Target, acetyl-coenzyme A synthetase from Peptococcaceae: MGVCSLRAVQEEMGLIDGRQRDGIVVDRQFVSYFLIESALLEYPGVIEAGAVSDCVDRQDPAESQVLRIFLSLDDSVKVDFEALQEGVKEYIRRKFGFKGPIIVREREKLPMTRSGKIMRTILKEWS

Starting design, a 64-residue minibinder: MAKRRRSRERLERRYRRIVYFIREIIYELRRLARSGADPRQYRELIEELRRLLRIYRYLRRLLQ

In silico complex, binder last:
């Protein structure tokens, strides 16, 4: 289905306030952290998910992105976290087409406001 | 007892997160409608909204 249609919609959104957008770029299309996090809630054993990224080459940010995923997990899947990490990475690559490094970490609880907003600045500090 | 309380807390946090997701998608749909975006660009977003509403209804039942 139209990954292009959703990504085109997200591309328009990224220019609303004139600041750095909360997402990654894949094949010249913007993919919000929000959509990545929502998709991760479908992954078995994931209770909470938070996403941020950085770039290692500021002169080529779209091609040097690193995606960082923080997960709160059900106890039943923690026994083989290494396998879960690889499964989550593959899931993200298939769903969104991201080809850069993906780093997955476990946390007991994600930094979330009462309204359910993920506090991105704290996720960046964890990175 | 601590396990039961932690499990309920996790459900409540997930509920808050799902409500936030739904509100964000509705906001984005409204913004796109005002901008005159091609309706076909909504389809994936609408399907995501449907999925989240099913999760929302499930979580509401568990938390009542």
């Amino acid at each position: 289905m139209g990954v292009c249609s959703l990504r085109a919609v997200q591309e328009e959104m990224g220019l609303i306030d004139g600041r750095q957008r909360d997402g990654i770029v894949v094949d010249r299309q913007f993919v919000s952290y929000f959509l990545i996090e929502s998709a991760l809630l479908e992954y078995p054993g994931v209770i909470e998910a938070g996403a941020v990224s950085d770039c290692v080459d500021r002169q080529d940010p779209a091609e040097s992105q690193v995606l960082r995923i923080f997960l709160s997990l059900d106890d039943s899947v923690k026994v083989d976290f290494e396998a879960l990490q690889e499964g989550v990475k593959e899931y993200i690559r298939r769903k969104f087409g991201f080809k850069g490094p993906i780093i997955v970490r476990e946390r007991e609880k994600l930094p979330m406001t009462r309204s359910g907003k993920i506090m991105r600045t704290i996720l960046k500090e964890w990175s | 007892m601590a396990k039961r309380r932690r499990s309920r807390e996790r459900l409540e946090r997930r509920y808050r997160r799902i409500v936030y997701f739904i509100r964000e998608i509705i906001y984005e749909l409204r913004r796109l409608a005002r901008s005159g975006a091609d309706p076909r660009q909504y389809r994936e977003l609408i399907e995501e909204l449907r999925r989240l509403l099913r999760i929302y209804r499930y979580l509401r039942r568990l938390l009542q």

The binder's first helix lies across target F34, L41, I47 and a loop containing M112 through I118, while its second helix reaches target S38 and E42. All structures and binding outcomes here come from computation, not experiment. Each mutant is compared with the reference, the best design so far, and changes are always in the binder.

Can I order R to K at position 14 without worrying about losing binding?

Prediction: Yes, binding should hold steady. Arginine hydrogen-bonds to the backbone of target L41. Lysine keeps that bond, adds another to target V46 and rests against L41 and I47, but with no net benefit. The starting design remains the reference.

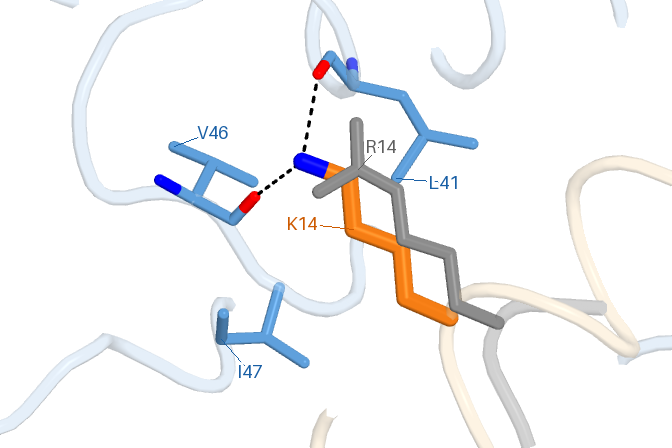
R to K at position 14, with the old side chain gray, the new one orange and target L41, V46 and I47 blue. These views use one predicted model apiece and draw its polar contacts as dashes; only those that persist from model to model count as bonds in the text.

Does the mutant with S to A at position 35 and E to D at position 48 lose or gain affinity?

Prediction: It loses affinity, and both changes are dropped. Binder S35 has no lasting target contact, whereas binder E48 hydrogen-bonds to target S38. Aspartate may be too short for that bond, but the mutant cannot be placed reliably and the changes are not separated.

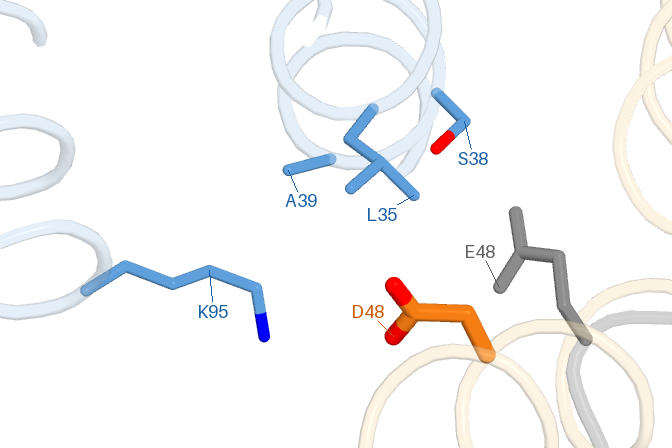
E to D at position 48, near target L35, S38, A39 and K95.

True or false: Y to H at position 20 with R to K at position 40 alters binding very little.

Prediction: False; binding deteriorates, and the reference stands. Binder Y20 lies against target S115, G116 and K117, while binder R40 makes no steady contact. A smaller ring may cover that loop less well, though the mutant's uncertain placement leaves this a guess.

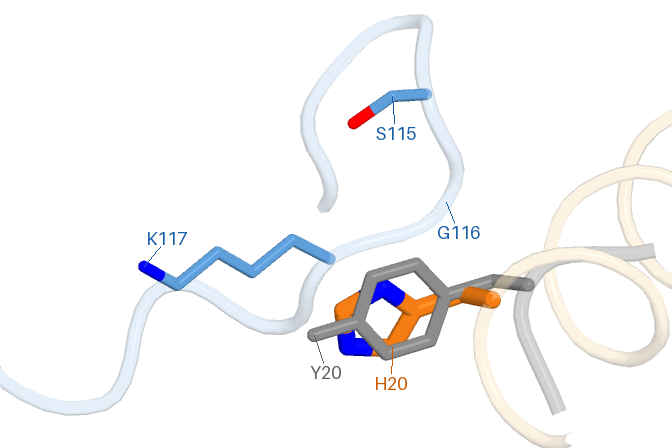
Y to H at position 20, near target S115, G116 and K117.

Would one anticipate weaker binding from R to K at position 17?

Prediction: Yes, weaker binding is anticipated, so arginine stays. It forms a salt bridge with target E37, hydrogen-bonds to the G116 backbone and touches M112 and I118. The lysine mutant has no dependable pose, suggesting that positive charge alone does not satisfy this partly nonpolar spot.

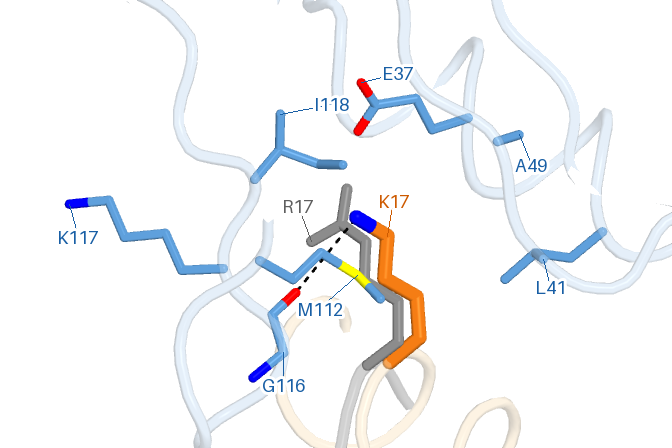
R to K at position 17, near target E37, M112, G116 and I118.

Will the target be bound less tightly after E to M at position 48?

Prediction: No, more tightly, and this mutant becomes the reference. The hydrogen bond to target S38 gives way to light contact with target L6, F34, L35 and S38. An uncharged, flexible side chain probably suits these mostly greasy neighbors better than a carboxylate.

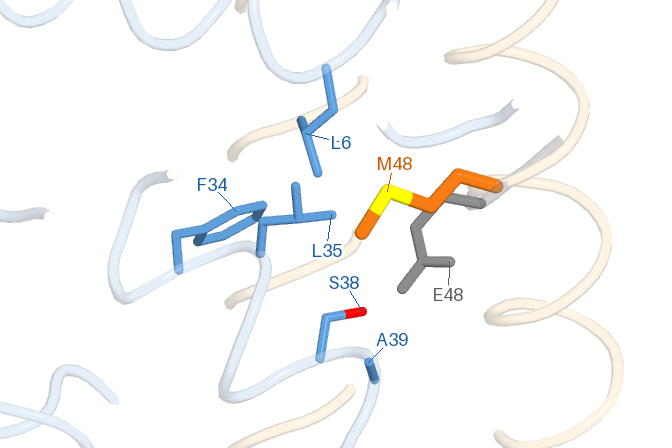
E to M at position 48, near target L6, F34, L35 and S38.

Would R to A at position 6 with R to Y at position 14 give me a better binder?

Prediction: No, a far worse one, which is discarded. In the reference, binder R6 forms salt bridges with target D75 and E108, and binder R14 hydrogen-bonds to the backbone of target L41 and V46. The mutant has no reliable pose; lost charge pairing, a bulky ring or both could be responsible.

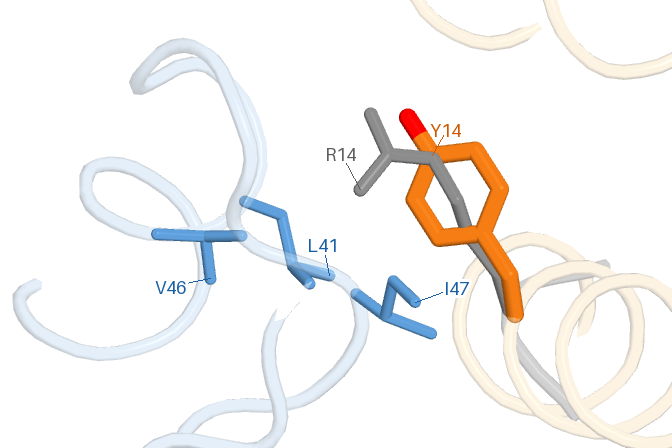
R to Y at position 14, near target L41, V46 and I47.

Can I order L to I at position 29 without sacrificing binding?

Prediction: Yes, binding should hold steady. Neither side chain stays in contact with the target, which likely explains the indifference. The reference keeps leucine.

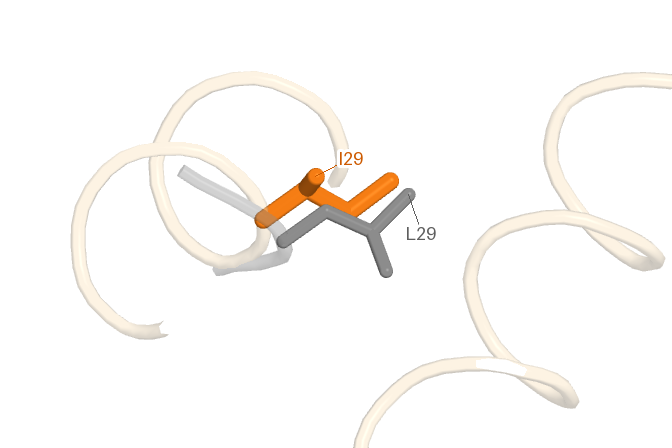
L to I at position 29, with no target residue close enough to draw.

Does combining R to K at position 14 with F to N at position 21 lose or gain affinity?

Prediction: It gains a great deal, and both changes enter the reference. Binder K14 retains the backbone bonds and adds packing on target L41 and I47. Binder F21 covers target F34, E37, S38 and L41; asparagine still touches F34 and hydrogen-bonds to S38. Binder I18 also comes against target L41. Lysine alone was neutral earlier, hinting that a small polar partner for S38 matters, but asparagine is never tested alone.

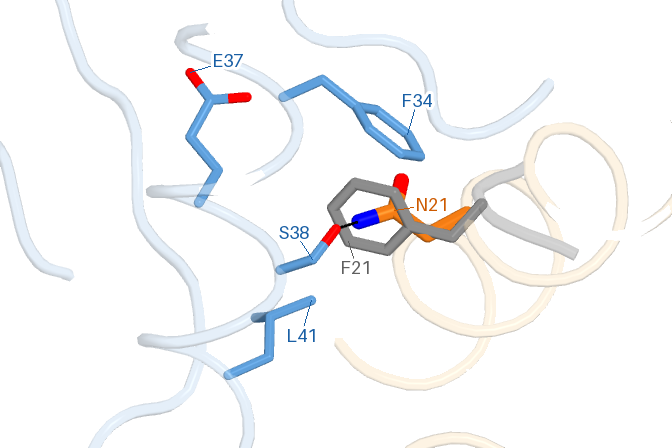
F to N at position 21, near target F34, E37, S38 and L41.

True or false: Y to D at position 20 makes little difference to binding.

Prediction: False; binding deteriorates, so tyrosine stays. Aspartate gains a salt bridge with target K117 but loses contact with S115. As with the histidine mutant, this suggests that the loop prefers a broad ring, whose packing a charge pair does not replace.

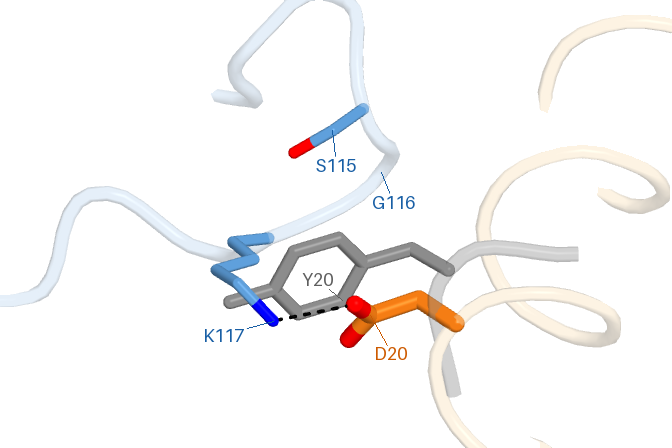
Y to D at position 20, near target S115, G116 and K117.

Would one expect R to Y at position 31 with Q to R at position 41 to bind less well?

Prediction: No, comparable binding is expected, and neither is kept. Neither original residue holds a target contact. Binder Y31 hydrogen-bonds to the backbone of target L15 and I16 and lies along I16, D17 and G18, while binder R41 pairs with target D17. The contacts do not explain why these additions bring no gain.

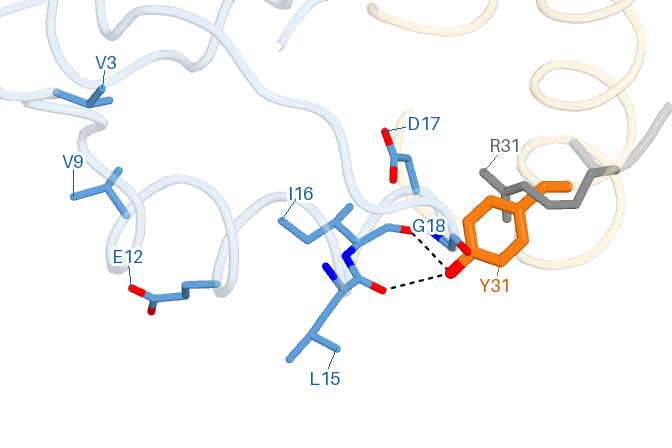
R to Y at position 31, near target L15, I16, D17 and G18.

Will the target be held less tightly after R to M at position 17 and E to K at position 24?

Prediction: No, more tightly, and both are carried forward. Methionine gives up arginine's bonds to target E37 and G116, keeps contact with M112 and I118, and adds target L41 and E48. Position 24 touches target F34 before and after. Nonpolar filling at position 17 is a plausible cause, although the charge reversal may contribute.

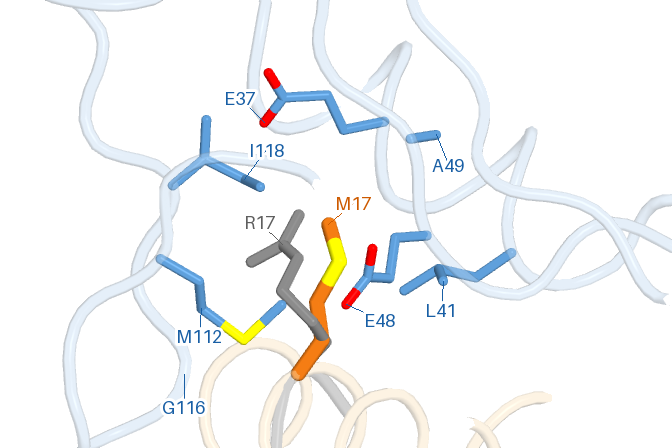
R to M at position 17, near target L41, E48, M112 and I118.

Would E to A at position 9 with M to F at position 17 give me a better binder?

Prediction: No, an equivalent one, so the reference stands. Alanine loses a glancing contact with target K109. Phenylalanine keeps methionine's partners and adds target A49, while binder K14 loses its bond to target L41. The site seems to accept either nonpolar residue.

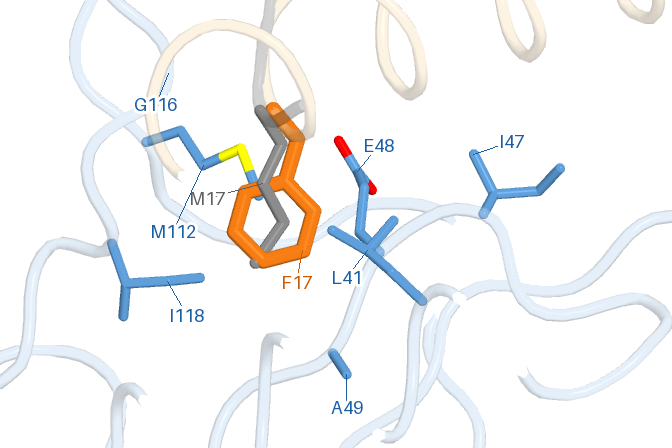
M to F at position 17, near target L41, A49, M112 and I118.

Can I order I to V at position 25 without worrying about binding?

Prediction: No, binding likely drops, and isoleucine stays. Both residues touch target F34, but valine is a carbon smaller and may fit less snugly. Binder M48 also shifts from target A39 to L35.

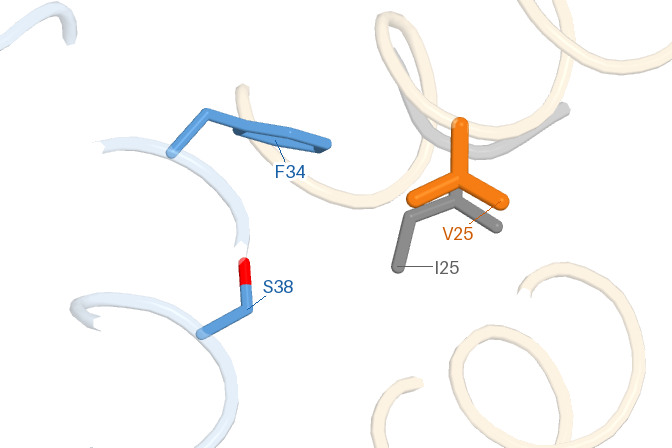
I to V at position 25, near target F34 and S38.

Does I to V at position 25 together with R to I at position 30 lose or gain affinity?

Prediction: It loses affinity and is set aside. Position 30 has no steady target contact either way, valine still touches target F34, and binder M48 shifts as before. The valine is probably enough to account for the loss.

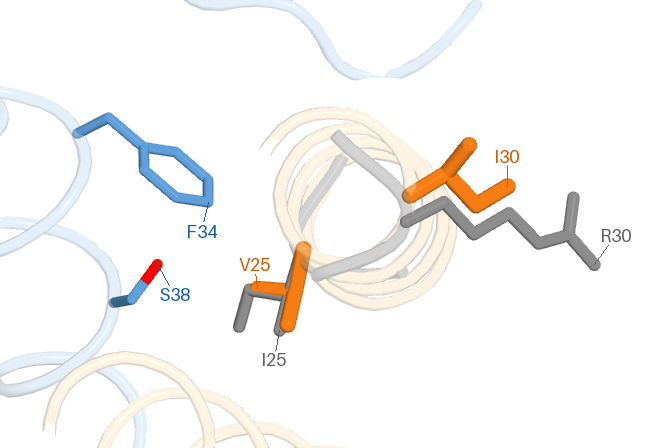
The mutant with I to V at position 25 and R to I at position 30, with target F34 and S38 drawn.

True or false: R to K at position 13 with K to R at position 24 barely affects binding.

Prediction: True, and the reference is retained. Binder K13 still touches target E48 but loses arginine's salt bridge to it, along with contacts to target K109 and L110. Position 24 stays on target F34. Relief from the like charge of K109 may offset the lost bonds.

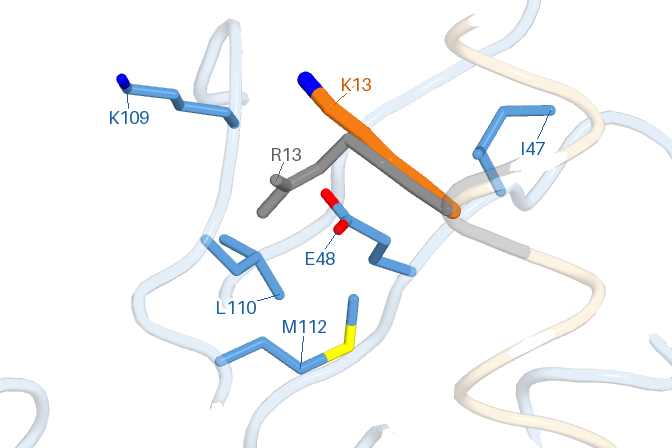
R to K at position 13, near target E48, K109 and L110.

Would one anticipate poorer binding from I to Y at position 18 with L to V at position 52?

Prediction: Yes, weaker binding is anticipated, and neither is adopted. Tyrosine, like isoleucine, rests on target L41, but binder K14 loses its bond to that residue. Valine gives up leucine's light contact with target S38, L41 and E42. Crowding at position 18 or a gap at 52 could each be the cause.

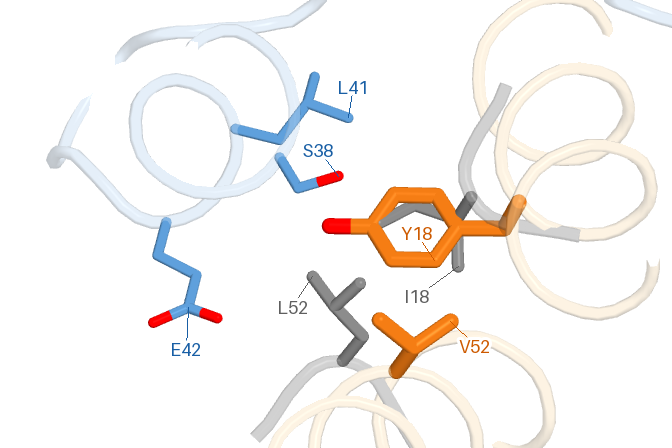
I to Y at position 18 and L to V at position 52, near target S38, L41 and E42.

The best design carries K14, M17, N21, K24 and M48. It has a confidently modelled interface and is predicted to bind far better than the start.

Final design: MAKRRRSRERLERKYRMIVYNIRKIIYELRRLARSGADPRQYRELIEMLRRLLRIYRYLRRLLQ

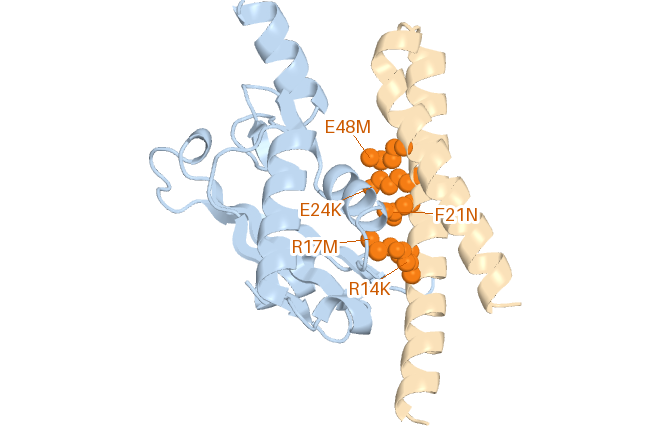
The final complex, with the target pale blue, the binder pale orange and side chains that differ from the start as orange spheres.

The predictions favor a binder with nonpolar side chains at the center: methionine or phenylalanine at 17 against target L41, M112 and I118, isoleucine at 25 on target F34, and methionine at 48 beside target S38 and A39. They also favor tyrosine at 20 on the target's S115 to K117 loop, and the pairing of lysine at 14, bonded to the target backbone, with asparagine at 21, bonded to target S38. Around this center, binder R10, R13 and R51 meet acidic target residues, though position 13 appears to tolerate lysine.

The models argue against lysine at 17, aspartate at 20 and valine at 25. Histidine at 20, aspartate at 48, alanine at 6, tyrosine at 14 or 18 and valine at 52 are suspect, but appear only in paired changes. Extra contacts around target D17 bring no predicted benefit.